# Design review: a minibinder for an Xcc1710-like domain

The target was an Xcc1710-like domain-containing protein from Pseudomonadota, possibly one domain of a longer chain: MKFTLDADQGVNLIRSYARGEVRIGERVVQSNCIVSADAVITDWSPLRPADLEIEHLEPIFRLEPQVVLLGTGATQLFPARHVRAAFIERGIGLEAMDLGAACRTFNILVQEGRRVAAALFLE

The starting design was a 90-residue minibinder: GEIDLDDYEIYEAAILPSLLEPGKIRVNLFLRNDEEYYAGIILLDGDRVIRARAERLDRDDFERDARDFKREYNVDLDDVKDFLRERGII

The site combined the target's N-terminal stretch, Met1 to Gln9, the nearby Leu13 to Tyr17 and Arg23, and a helix and loop running from Arg104 to Arg114. All structures were modeled, so every effect on binding is a prediction and none a measurement.

Each variant was compared with the template, the best design up to that point. Replacements were always in the binder, and three-letter names below refer to the target unless marked as the binder's.

## Isoleucine 42 to leucine, arginine 56 to histidine, aspartate 61 to glutamate

These positions lay in the binder's fourth strand, fifth strand and first helix. The starting design could not be placed reliably on the target, so they had no known partners. With the three replacements introduced, predicted affinity held steady. The placement remained uncertain, and the template was unchanged.

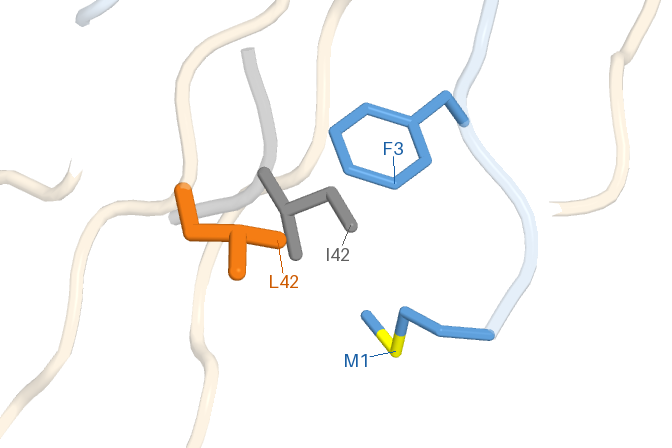
Isoleucine 42 to leucine near the target's Met1 and Phe3, with the old side chain gray, the new one orange and target residues blue. The close-ups each come from a single predicted structure, whose polar contacts are dashed; the description keeps to bonds found in a majority of the models.

## Glycine 40 to alanine, glutamate 55 to methionine, aspartate 65 to phenylalanine

These residues, also in the fourth strand, fifth strand and first helix, likewise had no assignable contacts. This form of the binder was predicted to grip the target far more tightly, and it became the template.

A defined complex emerged. The alanine rested on Phe3, the methionine lay against Leu13, Arg15 and Asn107, and the phenylalanine met Arg15, Tyr17 and Arg104. Trading two carboxylates and a glycine for nonpolar side chains probably supplied surface that was easier to bury, though their separate shares were unresolved.

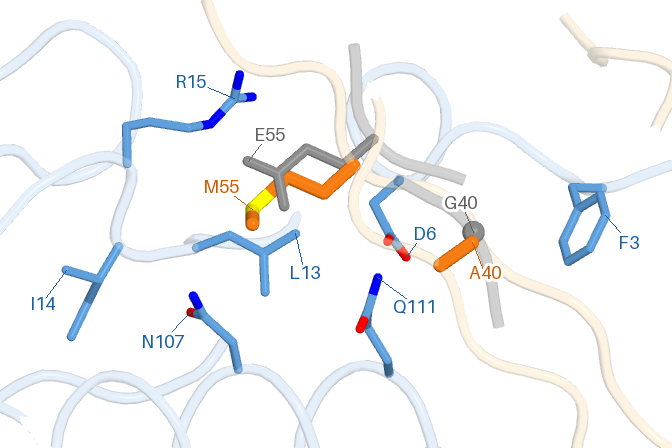
Glutamate 55 to methionine and glycine 40 to alanine, with the target's Phe3, Leu13, Arg15 and Asn107.

## Isoleucine 3 to valine, arginine 26 to tyrosine, arginine 51 to tryptophan

Isoleucine 3, in the first strand, paired its backbone with Phe3 and touched Phe3 and Leu5. Arginine 26, in the third, met Ile108 and formed a salt bridge with Glu112. Arginine 51, in the fifth, lay along Gln111 and Glu112, hydrogen-bonding to the Gln111 backbone. The computed call for this trio was that binding was sharply down.

The binder shifted, taking the tyrosine to Glu95 and Met97 and the tryptophan to Leu109. The valine kept the backbone bond but stopped packing against Phe3. The rings may have suited the polar end of the target's helix poorly, but no single cause was isolated.

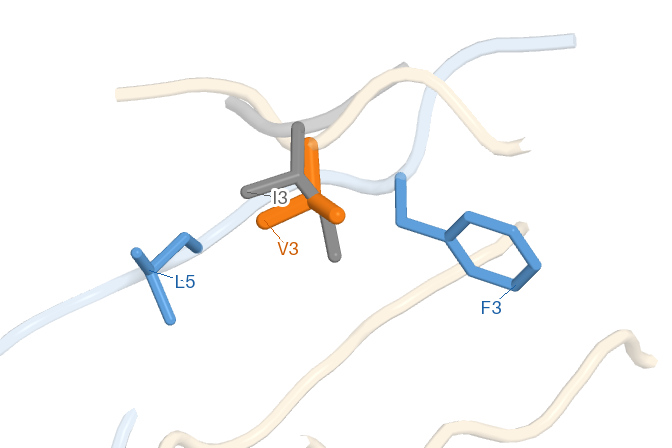
Isoleucine 3 to valine beside the target's Phe3 and Leu5, with the old binder laid onto the new pose.

## Asparagine 28 to histidine

This third-strand asparagine only grazed Ile108. With histidine introduced, predicted affinity fell. The ring made fuller contact with Ile108, but the binder's Ala39 lost its backbone bond to Gln111, and its Arg26 and Met55 also lost packing. The extra bulk may have unsettled its neighbors.

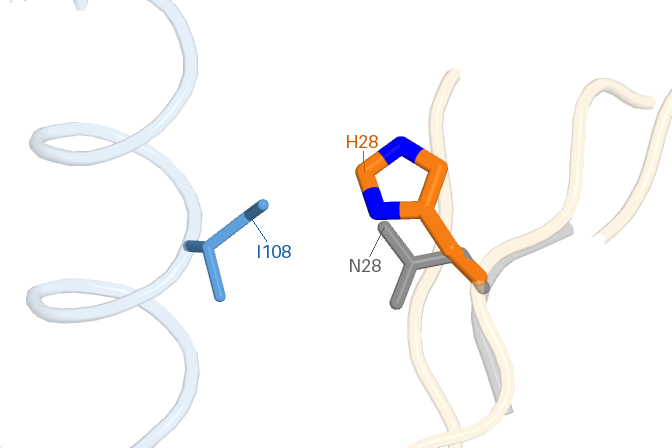
Asparagine 28 to histidine beside the target's Ile108.

## Isoleucine 41 to tyrosine, phenylalanine 65 to glutamine

Isoleucine 41, in the fourth strand, touched Gln111 and Glu112, while phenylalanine 65 covered Arg15, Tyr17 and Arg104. The doubly replaced form was expected to hold the target far less tightly.

The tyrosine reached only Gln111. The glutamine kept Tyr17 and bonded to the Arg15 backbone but left Arg104. Losing a flat ring among arginines and a tyrosine was a plausible cost, although the replacement at 41 could also have contributed.

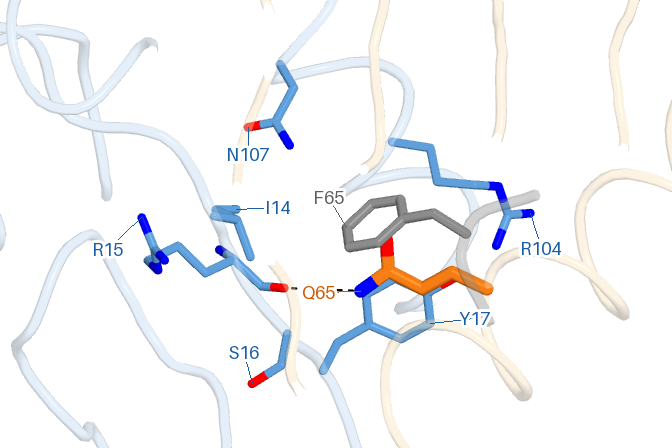
Phenylalanine 65 to glutamine among the target's Arg15, Tyr17 and Arg104.

## Isoleucine 3 to valine, arginine 26 to tyrosine

This pair came without the tryptophan at 51. The isoleucine had lain on Phe3 and Leu5, and the arginine on Ile108 and Glu112. The predicted call was again a steep drop in binding.

The valine once more lost its packing against Phe3. The tyrosine stayed by Ile108, with a hydrogen bond to Glu112 in place of the salt bridge, and the binder's Ala39 and Arg51 both let go of Gln111. The pair was therefore enough for a large loss, though the two could not be separated.

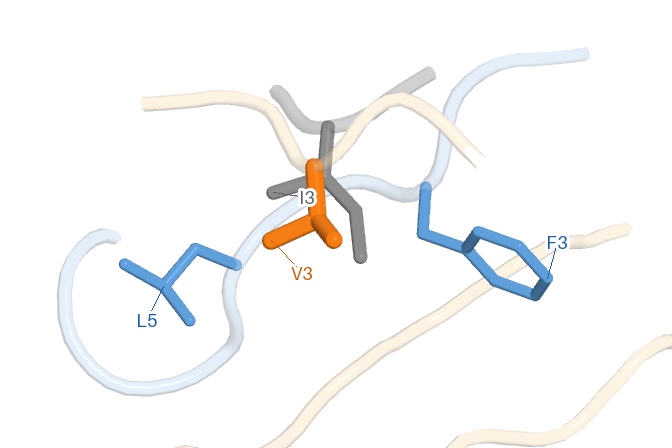
Isoleucine 3 to valine with the target's Phe3 and Leu5.

## Glutamate 2 to glutamine, alanine 54 to leucine

Glutamate 2, in the first strand, leaned on Lys2. Alanine 54, in the fifth, touched Phe3 and paired its backbone with Thr4 and Asp6. With both replacements introduced, modeled affinity fell a long way.

The strand pairing slid by two residues. The glutamine moved to Thr4 and Asp6, the leucine bonded to Asp6 and Asp8, and the binder's Ile3 paired with Leu5. The new alignment may have fitted less well, and either replacement could have prompted it.

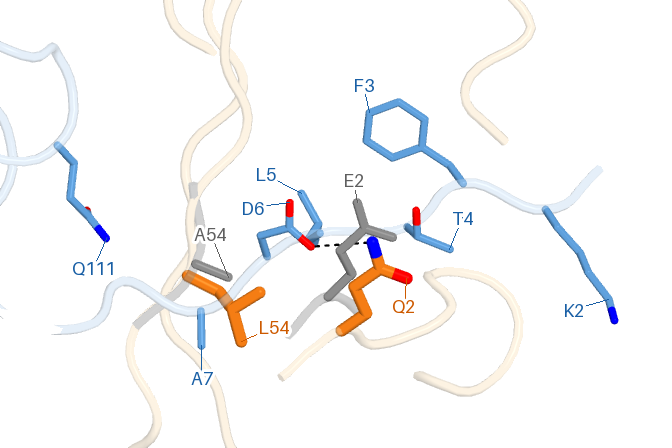
Alanine 54 to leucine and glutamate 2 to glutamine along the target's Lys2 to Ala7.

## Alanine 54 to proline

Here the alanine that paired with Thr4 and Asp6 was replaced alone. The proline form was predicted to grip much more weakly. It touched Phe3 and Leu5, but the backbone pairing at this position vanished. Proline has no amide hydrogen to donate and distorts strands, which likely explained the loss.

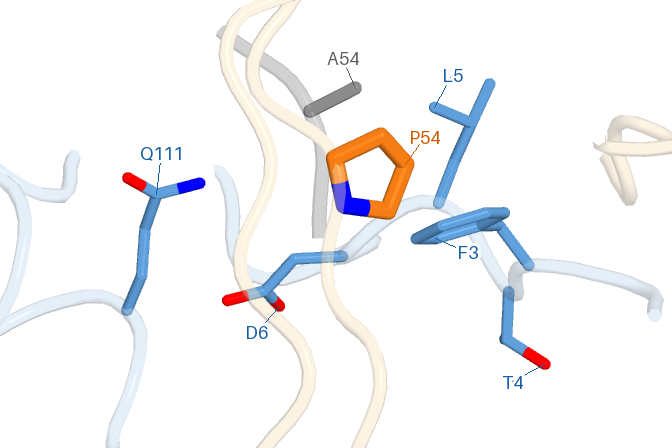
Alanine 54 to proline against the target's Phe3, Thr4, Leu5 and Asp6.

## Phenylalanine 65 to aspartate

This replacement returned the helix position facing Arg15, Tyr17 and Arg104 to its starting residue. The computed call for aspartate was that binding was far down.

Only a hydrogen bond to Tyr17 remained there, and no salt bridge formed despite the nearby arginines. As the glutamine had suggested, this patch seemed to favor a broad nonpolar face over a polar group.

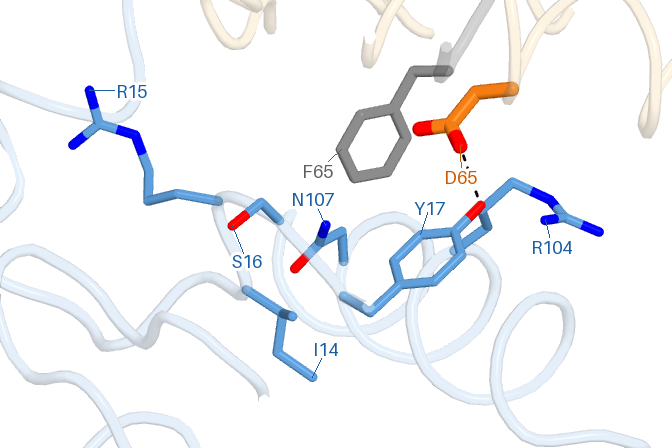
Phenylalanine 65 to aspartate near the target's Arg15, Tyr17 and Arg104.

## Aspartate 58 to proline, isoleucine 89 to lysine

Both sat in loops, the aspartate forming a salt bridge with Arg23 and the isoleucine touching Met1. With proline and lysine introduced, expected affinity fell.

The proline touched Arg15 and gave up the salt bridge, while the binder's Met55 and Arg56 lost contacts with Arg15. The lysine still reached Met1. A stiffened loop or a charge beside methionine could each have been responsible.

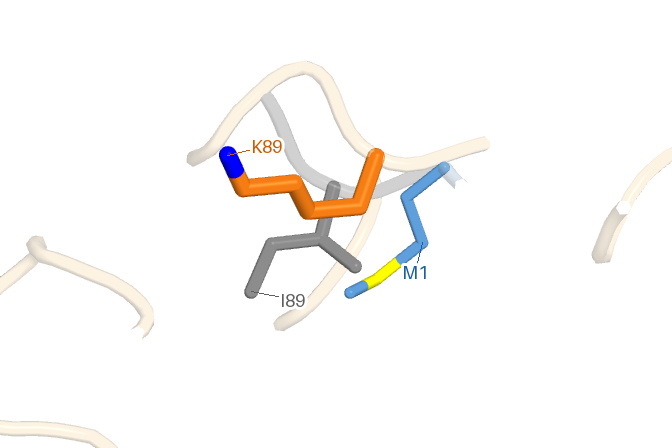
Isoleucine 89 to lysine next to the target's Met1.

## Methionine 55 to lysine

The fifth-strand methionine lay against Leu13, Arg15 and Asn107. The lysine form was modeled as holding the target far less tightly. Of those partners it kept only Leu13, and contacts elsewhere rearranged. The two side chains are similar in length, so a positive charge beside Leu13 and Arg15 was the likely problem.

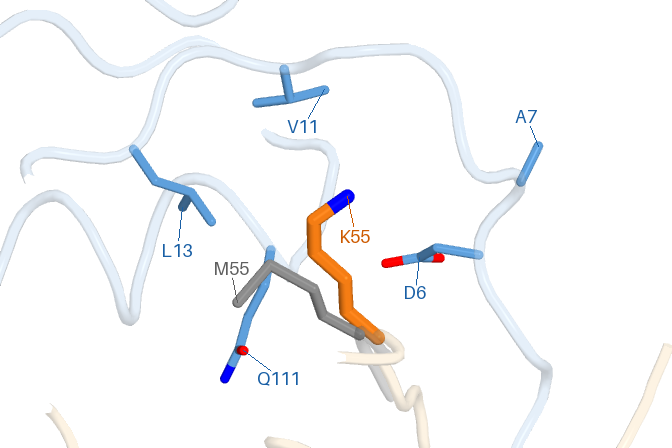
Methionine 55 to lysine near the target's Leu13 and Gln111, with the old binder laid onto the new pose.

## Glycine 1 to glutamate, methionine 55 to tyrosine, phenylalanine 65 to aspartate

The terminal glycine made backbone bonds to Leu5 and Asp8. The methionine touched Leu13, Arg15 and Asn107, and the phenylalanine touched Arg15, Tyr17 and Arg104. The call for this combination was a large predicted drop in binding.

The glutamate kept Leu5 but lost Asp8. The tyrosine met Leu13 and Gln111 and bonded to Asn107, while the aspartate held only Tyr17. Since that aspartate had been very costly alone, the result said little about the other two.

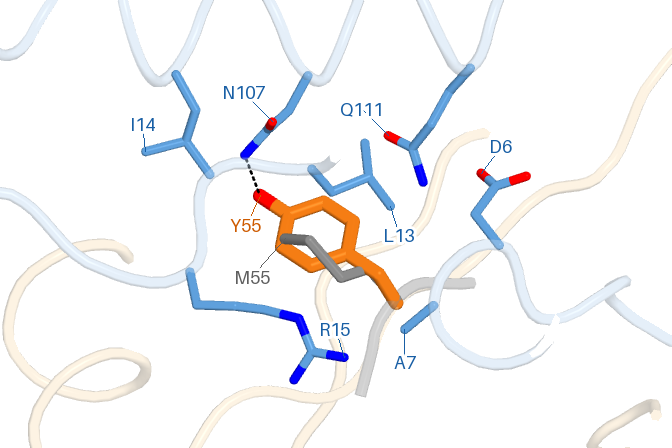
Methionine 55 to tyrosine among the target's Leu13, Arg15, Asn107 and Gln111.

## Leucine 20 to glutamine

This loop leucine rested on Leu109 and Arg114. With glutamine introduced, predicted affinity held steady, and the template stayed. The same partners were retained, suggesting that the position did not need a hydrophobic side chain.

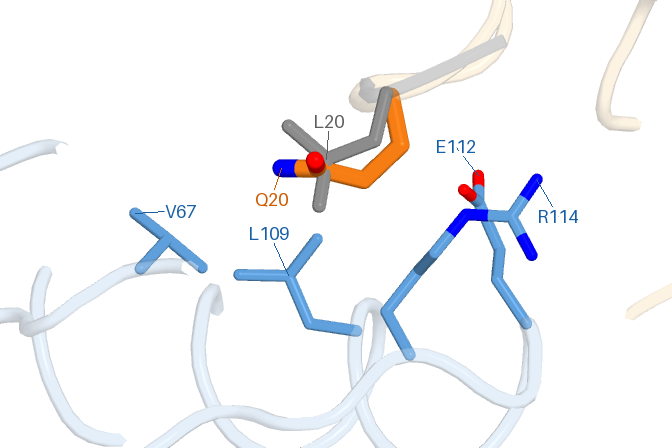
Leucine 20 to glutamine near the target's Leu109 and Arg114.

## Aspartate 4 to leucine

This first-strand aspartate brushed Met1 and Lys2. The leucine form was expected to grip about as tightly and was not carried forward. It lay against Lys2, which also gained a salt bridge to the binder's Glu2. These contacts may have been too exposed to add much.

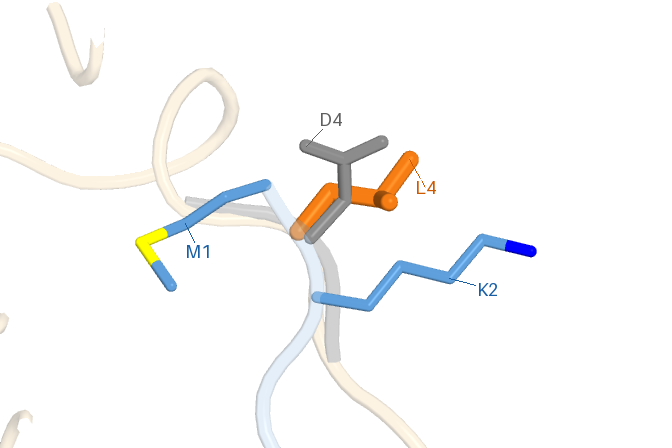
Aspartate 4 to leucine beside the target's Met1 and Lys2.

## Isoleucine 41 to leucine

The fourth-strand isoleucine touched Gln111 and Glu112. The computed call for leucine was that binding was up, and this variant became the template.

Leucine kept both partners and added Ile108, probably because branching farther from the backbone suited the helix surface. The binder's Arg26 lost its salt bridge to Glu112, so that pairing appeared dispensable here. Its Met55 also drew away from Arg15.

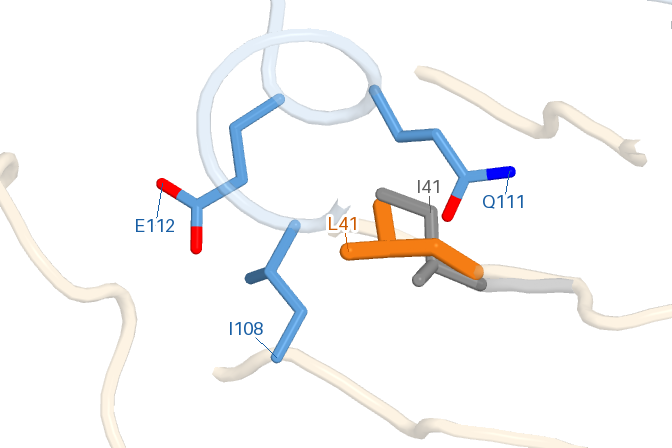
Isoleucine 41 to leucine against the target's Ile108, Gln111 and Glu112.

## Arginine 51 to glutamate, alanine 54 to leucine

The arginine lay along Gln111 and Glu112 and bonded to the Gln111 backbone. The alanine touched Phe3 and paired with Thr4 and Asp6. With these replacements introduced, modeled affinity fell.

The glutamate hardly reached Gln111 and may have been repelled by Glu112. The leucine kept its backbone bonds and added Leu5, but the binder's first strand slid, its Ile3 now pairing with Met1. Either replacement could have borne the cost.

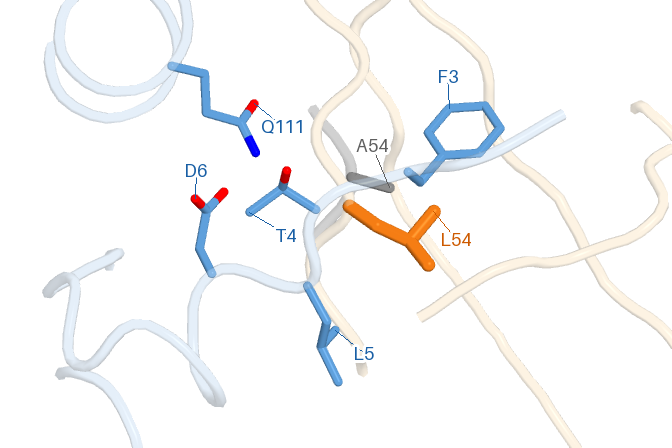
Alanine 54 to leucine with the target's Phe3, Thr4, Leu5 and Asp6.

## Leucine 20 to alanine, arginine 64 to glutamine

In this template the loop leucine touched Val67, Leu109 and Arg114. The arginine, in the first helix, lay on Tyr17 and bonded to its backbone. This form was predicted to grip the target more tightly and became the template.

The alanine sat against Glu112 and Arg114 and made backbone bonds to both, although the binder's Glu21 lost its salt bridge to Arg114. The glutamine preserved the Tyr17 contacts. A smaller residue may have let the loop approach more closely, or removing a charge near the target's arginines may have helped.

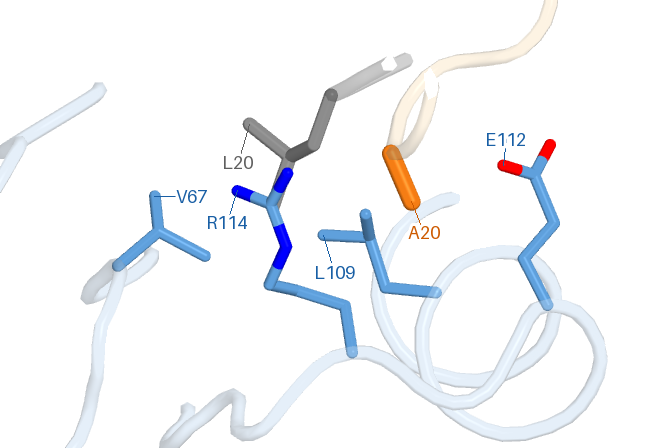
Leucine 20 to alanine with the target's Val67, Leu109, Glu112 and Arg114.

## Arginine 51 to methionine, alanine 54 to histidine, glutamine 64 to valine

The arginine engaged Gln111 and Glu112, the alanine Phe3, Thr4 and Asp6, and the glutamine Tyr17. The predicted call for the three was that binding was flat, leaving the template in place.

The methionine touched Glu112 and the valine Tyr17, both without the old hydrogen bonds. The histidine lay along Leu5 to Ala7, bonding to the Asp6 and Ala7 backbones as the pairing slid. Thus neither bulk at 54 nor a changed alignment was always costly, though gains and losses may have canceled.

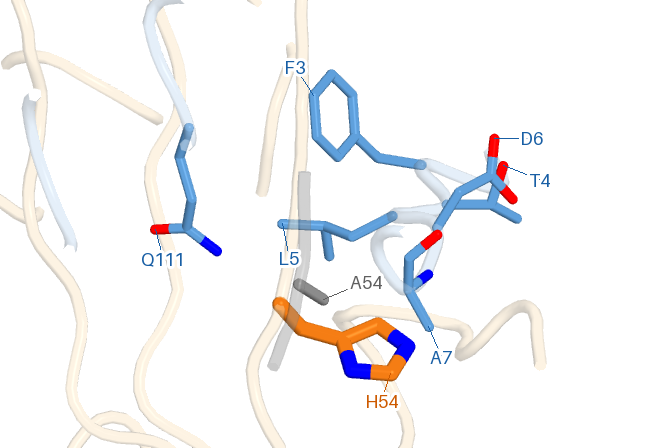
Alanine 54 to histidine along the target's Phe3 to Ala7.

## Arginine 56 to methionine

This fifth-strand arginine made only glancing contact with Arg15. With methionine introduced, expected affinity held steady, and the template was retained. The new side chain was just as peripheral, which probably explained the indifference.

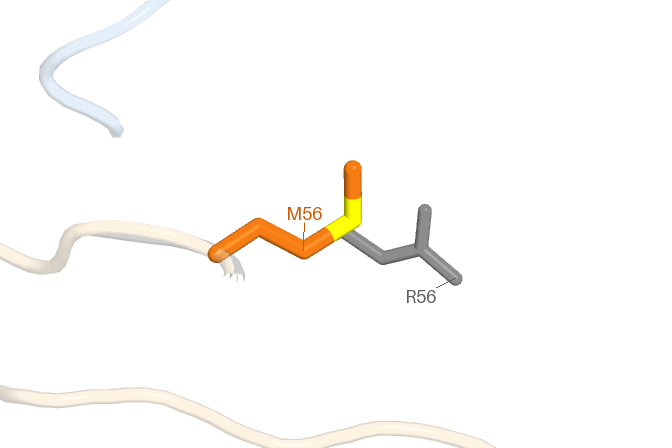
Arginine 56 to methionine, with no target residue close enough to be drawn.

## The resulting design

The best design overall came from the variant with leucine 20 to alanine and arginine 64 to glutamine: GEIDLDDYEIYEAAILPSLAEPGKIRVNLFLRNDEEYYAALILLDGDRVIRARAMRLDRDDFEQFARDFKREYNVDLDDVKDFLRERGII

It also carried the binder's Ala40, Leu41, Met55 and Phe65. Its modeled interface was confident, and its predicted binding was far stronger than that of the starting design.

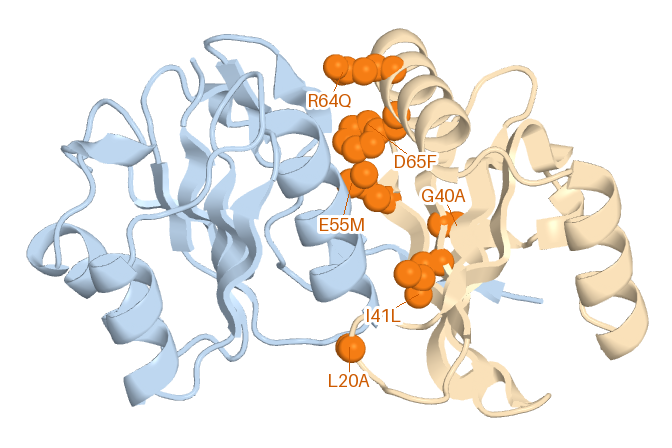
The final complex, with the target pale blue, the binder pale orange and side chains that differ from the start as orange spheres.

## What the target wanted from a binder

The predictions favored backbone pairing on both sides of the target's N-terminal strand, through binder positions 1, 3, 5, 52 and 54. The binder's Ile3, Leu29, Leu31, Ala40 and Ile42 formed a nonpolar setting for the target's Phe3, although none was tested alone. Position 54 appeared to need a backbone able to hydrogen-bond, with alanine the best-supported choice.

The clearest predicted side-chain preferences were phenylalanine at 65, against Arg15, Tyr17 and Arg104, and uncharged methionine at 55, against Leu13. At the target's helix, the models favored leucine at 41 to reach Ile108, and alanine at 20 when combined with glutamine at 64. Binder positions 4 and 56 tolerated the replacements tried.

The predictions argued against proline at 54, lysine at 55, aspartate at 65 and histidine at 28. From combined replacements only, they also cautioned against glutamine at 65, tyrosine at 41, valine at 3 with tyrosine at 26, leucine at 54, glutamate at 51, and proline at 58 with lysine at 89.